Designing a nanobody against a Streptomyces CdiI immunity protein

How do you grip a surface where greasy side chains lie among carboxylates? Covering the former is favorable, but stripping water from the latter is costly unless they find new partners. That was the problem at this largely helical site on a CdiI immunity protein domain-containing protein from Streptomyces. All the structures and binding effects here were computed, not measured.

The target sequence was: MNQQEVQALLDLIHLDGRVDDLAAAARSASGGRIDEVAHLSPERAIGVLDKFLSGSVSARELTEWAEVVHSLDTIGVTEEHEDLLIQLLFEISTPELFYEISAETCSRWIARLRQAIS

The starting nanobody was: EVQLLESGGGLVQPGGSLRLSCAASGFVSGDYVESWVRQAPGKGPEWVSGILVQIGKPYYAASVKGRFTISRDNSKNTLYLQMNSLRAEDTAVYYCARHQLGLQSNEDGPRGQGTLVTVSS

Computed backbone of the complex, before any changes:
Amino acid sequence: MNQQEVQALLDLIHLDGRVDDLAAAARSASGGRIDEVAHLSPERAIGVLDKFLSGSVSARELTEWAEVVHSLDTIGVTEEHEDLLIQLLFEISTPELFYEISAETCSRWIARLRQAIS
Amino acid sequence: EVQLLESGGGLVQPGGSLRLSCAASGFVSGDYVESWVRQAPGKGPEWVSGILVQIGKPYYAASVKGRFTISRDNSKNTLYLQMNSLRAEDTAVYYCARHQLGLQSNEDGPRGQGTLVTVSS
């Protein structure tokens, strides 16, 4: 996978732009591959949750981000925290099963993620 | 229309084991996630375990890791949760849920009605 394709995955993971555009670029870069090339880490997840808390992204965009990141075989989660990160992606992508996306729930997740890496 | 049916719950002593099943009717194409979610009386839903069906990779909440095993039999379109070393705090109604990845849909996949697990001495 070339550098431009890897950057498309990283831009999605960081949610650096409009989620629809990032998802399209990341799906194109993945091209049906199954090898994990880029990884969501607790630090990167915290960064995305902070974008919600700051008002830079909406709850809808955060849910779509979790959906797309979870859907791409070329994006993994860091091994040391994989159960926690997969739980985050499940819960954020299916708020109707768990809780409304809000400042409270995102702040709670940030605290959990910070504790896991401390 | 996909329907999920949980079974296998019951009354068990602490330290005991149960195997939950979730039979799905209907076919869903594409990548999807199946998960077990539990809800104890008076508490909110708690994610227990999930599996990425395309690659069969399982994931677990810290509270159950090492004690529970999620698995799937694709030929039967059935999800399982093997629960060992059960504790009183595992008492809950257990639901399975299916979520199709990458689809821009207003509704996630269906949920079952749940199966009650009671762990009591």

Numbering is sequential along each chain. Each variant was made from the best nanobody so far, which I'll call the reference.

Let's begin in CDR3 with L101S, which replaced a leucine resting on the target's His70 and Ser71. Predicted binding was reduced. The serine hydrogen-bonded to target Arg27 and Ser71, but binder His99 lost hold of target Glu67. The new bonds apparently did not repay the lost contacts.

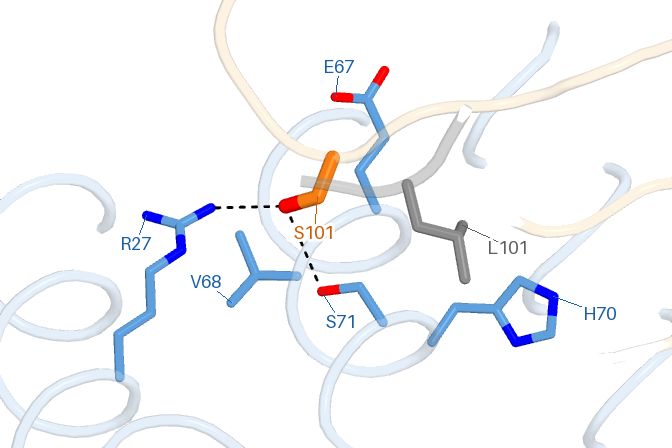
L101S near target Arg27, His70 and Ser71, with the old side chain gray, the new one orange and target residues blue. These views use one predicted model apiece and draw its polar contacts as dashes; the text counts only contacts that most of the models share.

L101T and G102D changed that leucine and the glycine whose backbone bonded to target Glu67. The modelled interaction became much weaker. No reliable pose emerged, so the contacts offered no explanation.

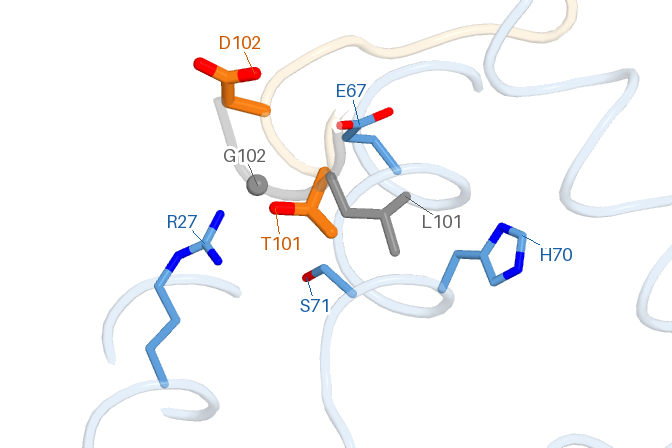
L101T and G102D laid onto the reference pose, near target Glu67, His70 and Ser71.

Y59K replaced a CDR2 tyrosine lying against target Glu82 and Ile86, while Q104N shortened a CDR3 glutamine grazing target Arg60 and Glu64. Predicted affinity fell sharply. The complex could not be placed with confidence, however suitable lysine might look beside acidic residues.

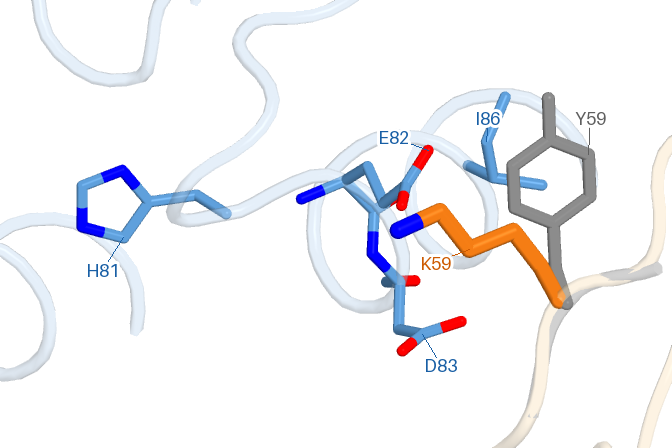
Y59K superimposed on the reference pose, beside target Glu82, Asp83 and Ile86.

G109N added a side chain at a CDR3 position without lasting target contact. Predicted binding improved, and this became the reference. Asn109 hydrogen-bonded to target Glu96, probably helping because an amide can partner a carboxylate without adding negative charge.

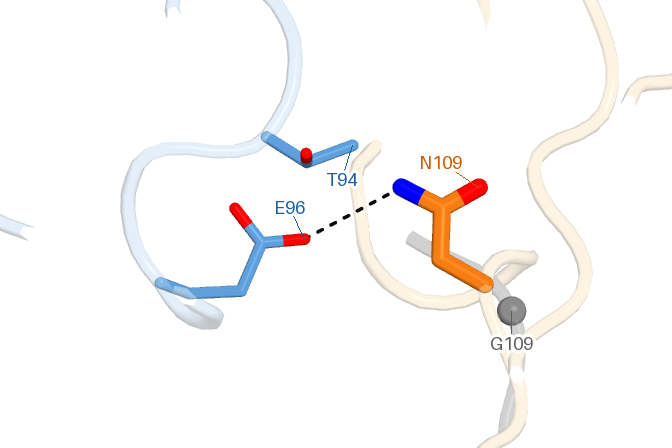
G109N with target Thr94 and Glu96.

L101V and G102K revisited the leucine on target His70 and Ser71 and the glycine bonded to target Glu67. This was a poorer predicted binder. Lys102 kept the backbone bond and added a salt bridge to Glu67, but Val101 reached only Ser71. Lost leucine packing may have outweighed the charge pair.

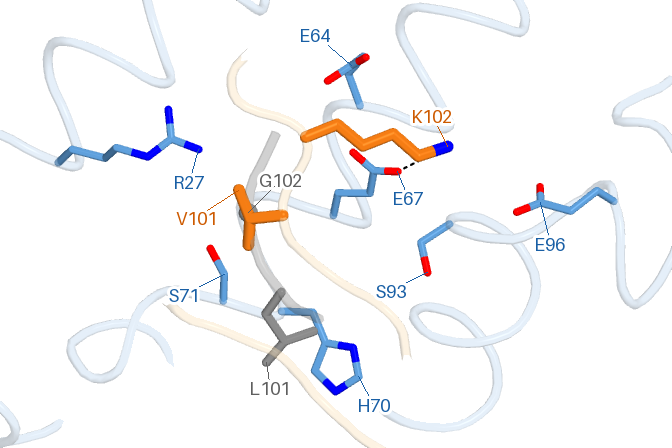
L101V and G102K near target Glu67, His70 and Ser71.

In CDR2, L52H replaced a leucine touching target His70, and Y59I the tyrosine against target Glu82, Asp83 and Ile86. Predicted affinity decreased greatly. With no dependable pose, I can't divide the blame.

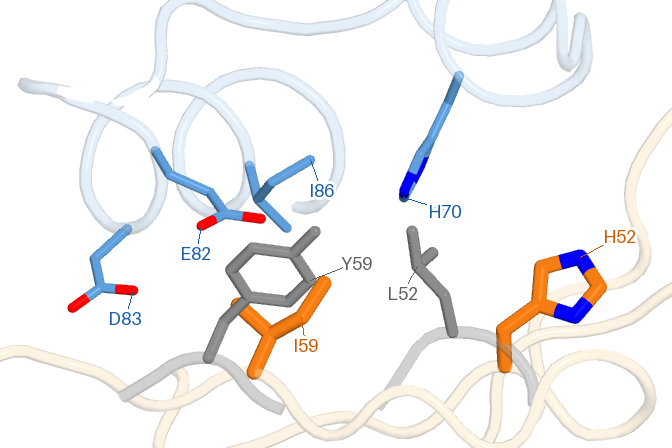
L52H and Y59I with target His70, Glu82, Asp83 and Ile86.

V33P changed a CDR1 valine contacting target His70 and Phe90, and Q54E a CDR2 glutamine with no regular partner. The modelled interaction got stronger, and both edits were carried forward. Pro33 kept both contacts, and binder Leu52 now met Phe90. Glu54 lay against target Asp73 despite their like charges. Proline may have steadied the loop, though neither edit was tested alone.

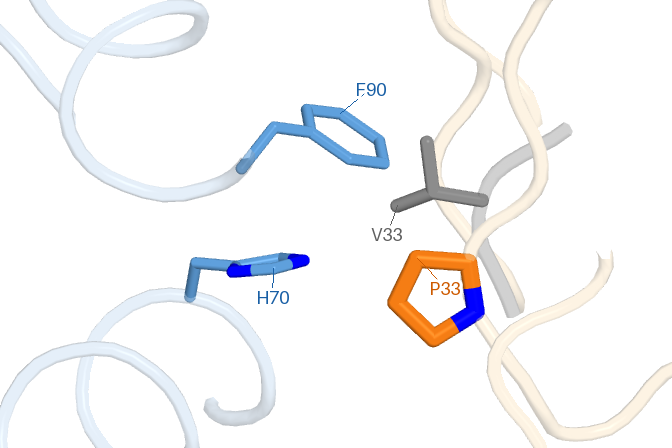
V33P beside target His70 and Phe90.

L52V shortened the leucine now on target Phe90, while Y59E replaced the tyrosine on target Glu82 and Ile86. The result was a far poorer predicted binder. The pose shifted, with both new residues meeting target His70, and binder Tyr60 lost its backbone bond to target Asp83. Repulsion between Glu59 and the acidic patch plausibly contributed.

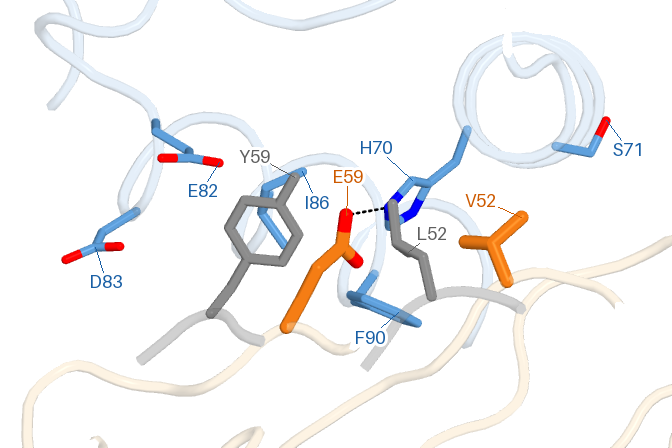
L52V and Y59E among target His70, Glu82, Asp83, Ile86 and Phe90.

S105Y enlarged a CDR3 serine that had no persistent target contact. Predicted binding was essentially unchanged, and the reference stood. The tyrosine found no partner either, which likely explains why.

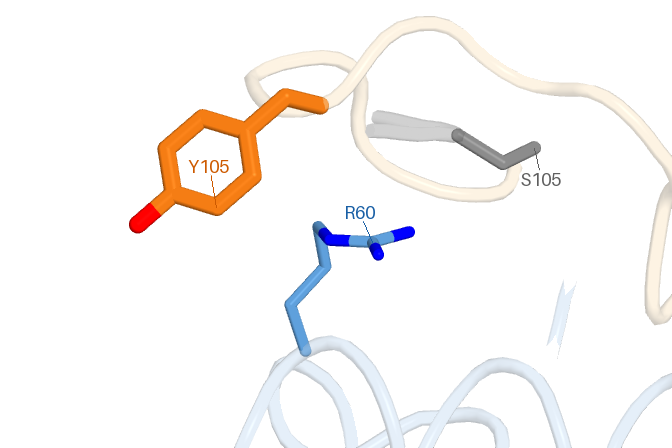
S105Y near target Arg60, with the reference laid onto the new pose.

K57F replaced a CDR2 lysine salt-bridged to target Glu82, and H99Y a CDR3 histidine sitting on target Phe90 and Thr94. Predicted binding was severely reduced. No trustworthy pose was available to separate lost charge from added bulk.

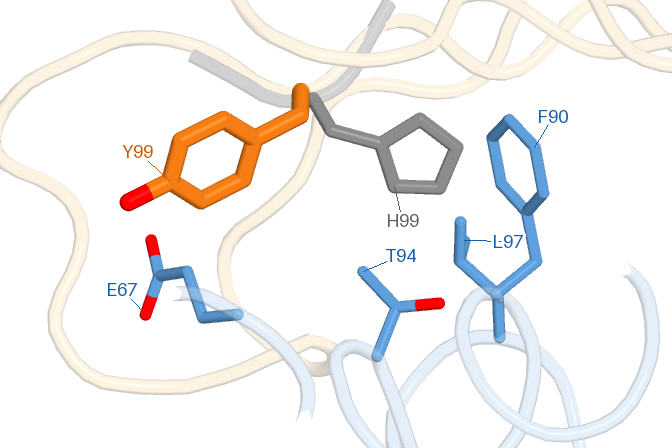
H99Y overlaid on the reference pose, near target Glu67, Phe90 and Thr94.

S29L in CDR1 and L103N in CDR3 changed two residues without stable target contacts. Predicted affinity increased, and both joined the reference. Leu29 still had no partner and Asn103 only brushed target Arg27, but the backbones of binder Leu101 and Gly102 now bonded to that arginine, and binder Trp47 reached target Glu91. The benefit was probably indirect, through loop shape.

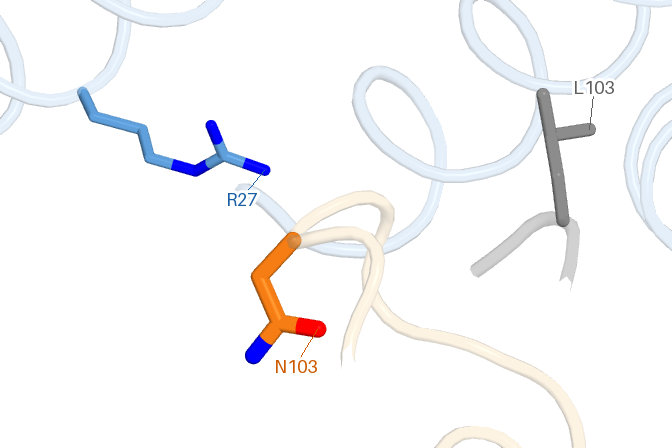
L103N near target Arg27, with the previous reference laid onto the new pose.

G50W put a tryptophan where a CDR2 glycine just reached target Phe90, and H99I replaced the histidine that lay on Phe90 and hydrogen-bonded to target Thr94. The modelled interaction got far weaker. No convincing pose was found. There may have been no room for so large a ring, but the two edits could not be separated.

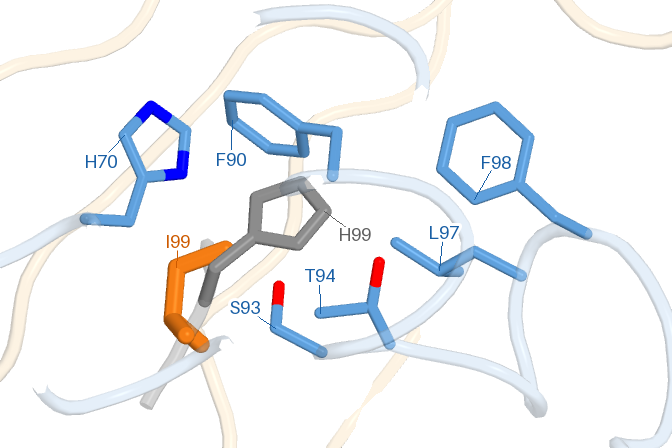
H99I with target His70, Phe90, Thr94 and Leu97.

E34D shortened a CDR1 glutamate that skimmed target Phe90. Predicted affinity decreased. Aspartate skimmed it too, but the backbone bonds from CDR3 to target Arg27 disappeared. The effect may have been indirect, since the residue's own contacts did not explain it.

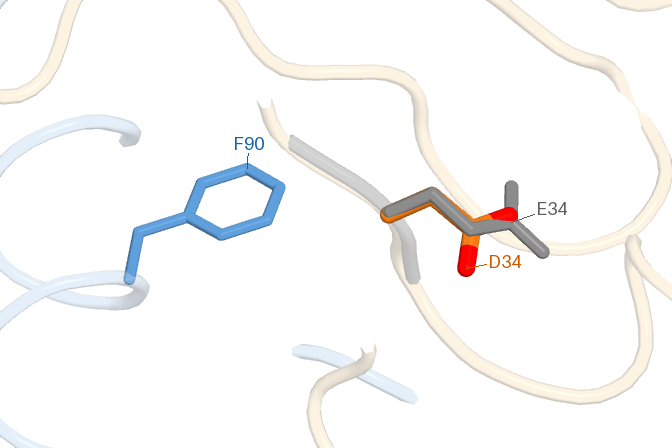
E34D beside target Phe90.

H99T exchanged the histidine on target Phe90 and Thr94, and Q104H the glutamine at the edge of target Glu64. Predicted binding stayed about the same, so the reference was kept. Thr99 met target His70 instead, and His104 settled against target Thr63 and Glu67. The bonds to target Arg27 were lost, while binder Gly102 bonded to Glu67 again. Gains and losses perhaps cancelled.

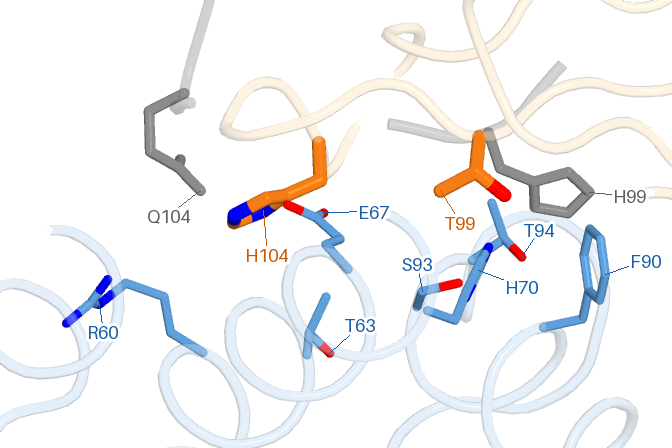
H99T and Q104H among target Thr63, Glu67, His70, Phe90 and Thr94.

Y59S took the ring from the tyrosine lying across target Glu82 and Ile86. That made a poorer predicted binder. Serine touched target Asp83 and Ile86 but no longer Glu82, which suggested that a small side chain could not cover this stretch of helix as well.

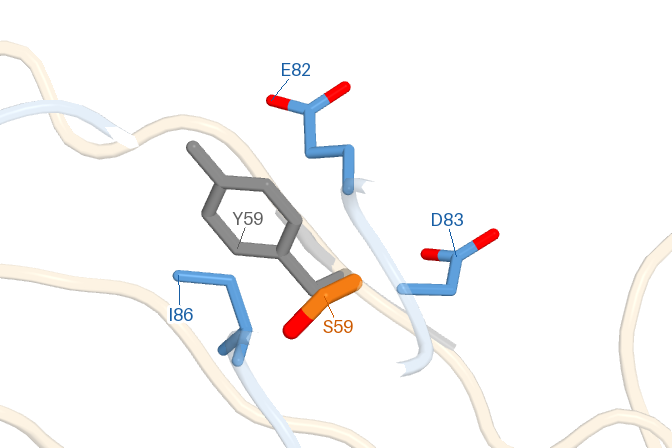
Y59S with target Glu82, Asp83 and Ile86.

G50N enlarged the glycine near target Phe90, while K57R swapped the lysine paired with target Glu82 for another positive residue. Predicted affinity dropped steeply. Asn50 hydrogen-bonded to target His70 and Arg57 paired with target Glu36 instead, while binder Pro33 and Leu52 both came off Phe90. The new polar contacts seemingly came at the expense of packing around that ring.

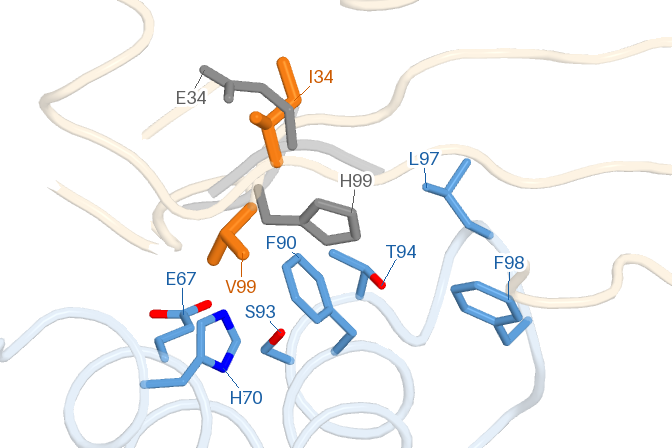
H99V and E34I near target Glu67, His70, Phe90 and Thr94.

E34I replaced the glutamate grazing target Phe90, and H99V the histidine on target Phe90 and Thr94, in a variant made just before that one. The modelled interaction held roughly steady, and neither edit was kept. Ile34 still only grazed Phe90, while Val99 lay against target Glu67, His70 and Phe90. New contacts from binder Pro33 and Val53 to target Ser71 may have offset the loss of the bonds to target Arg27.

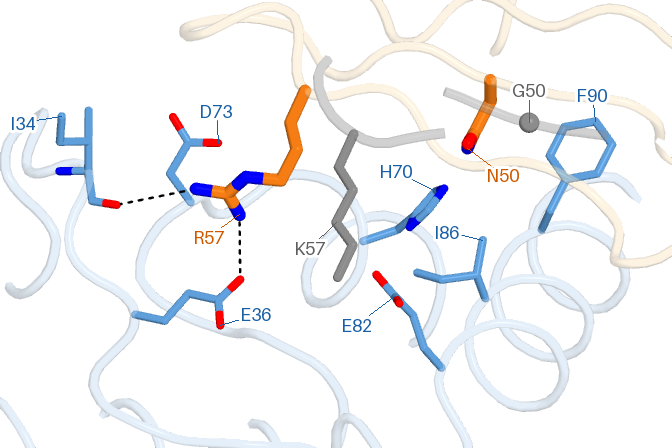
G50N and K57R with target Glu36, His70, Glu82 and Phe90.

H99Y, this time alone, put a larger ring in place of the histidine on target Phe90 and Thr94. Predicted binding was greatly reduced. The tyrosine left both for target Glu67, His70 and Ser71, bonding to the Glu67 backbone, and the bonds to target Arg27 vanished. Since variants with threonine or valine here had been tolerated, excess bulk was the likelier cause.

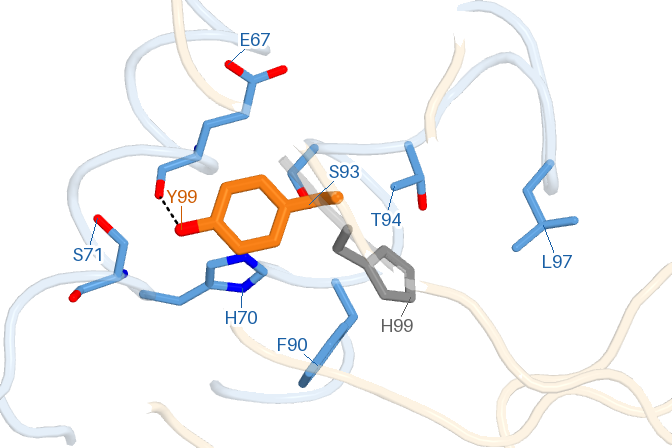
H99Y among target Glu67, His70, Ser71, Phe90 and Thr94.

G50S gave a small side chain to the glycine by target Phe90, and Y59F removed the hydroxyl from the tyrosine on target Glu82 and Ile86. This was a much poorer predicted binder. Phe59 kept those contacts and added target Asp83, and Ser50 only brushed Ile86 and Phe90. Yet binder Leu52 lost Phe90, and binder Trp47 lost target Glu91. Even serine may have crowded position 50, though the missing hydroxyl could also have mattered.

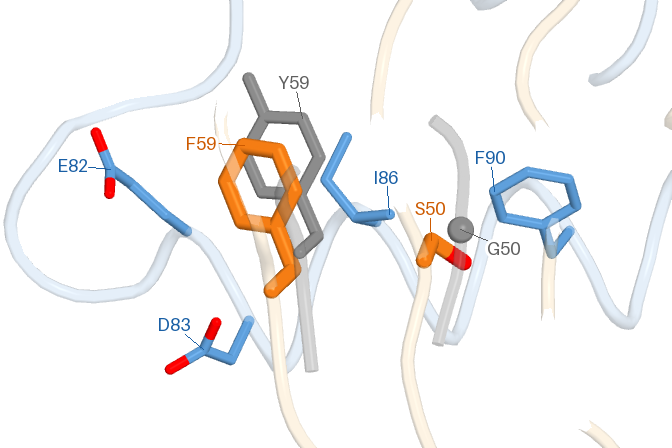
G50S and Y59F beside target Glu82, Asp83, Ile86 and Phe90.

The best design overall carried S29L, V33P, Q54E, L103N and G109N. It was a far better predicted binder than the starting nanobody, with a confidently modelled interface.

Its sequence was: EVQLLESGGGLVQPGGSLRLSCAASGFVLGDYPESWVRQAPGKGPEWVSGILVEIGKPYYAASVKGRFTISRDNSKNTLYLQMNSLRAEDTAVYYCARHQLGNQSNEDNPRGQGTLVTVSS

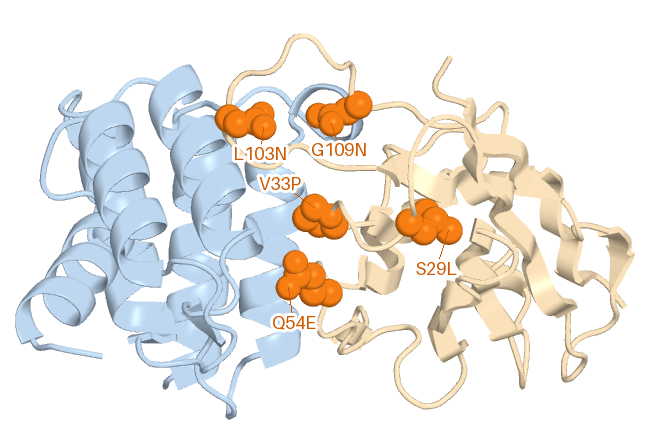
The final complex, with the target pale blue, the binder pale orange and side chains that differ from the start as orange spheres.

So what did this target want? The predictions favored a nonpolar cover for target Phe90, Leu97 and Phe98, supplied largely by binder Pro33 and Leu52 and by the framework's Val37, Pro45 and Trp47, though the framework was never edited. Around it, they favored partners for the carboxylates: binder Lys57 for target Glu82, binder Lys65 and the Tyr60 backbone for target Asp83, and binder Asn109 for target Glu96. Only that last gain was isolated by a single edit.

Elsewhere in the binder, they favored tyrosine at 59, leucine at 101, glycine at 50, and histidine or a compact residue at 99. They argued against tyrosine at 99, aspartate at 34 and smaller side chains at 59 or 101. Any side chain at 50, or an acid at 59 or 102, also looked risky, although those edits always came paired with another. In these models, a new hydrogen bond or salt bridge seldom paid when it cost existing packing.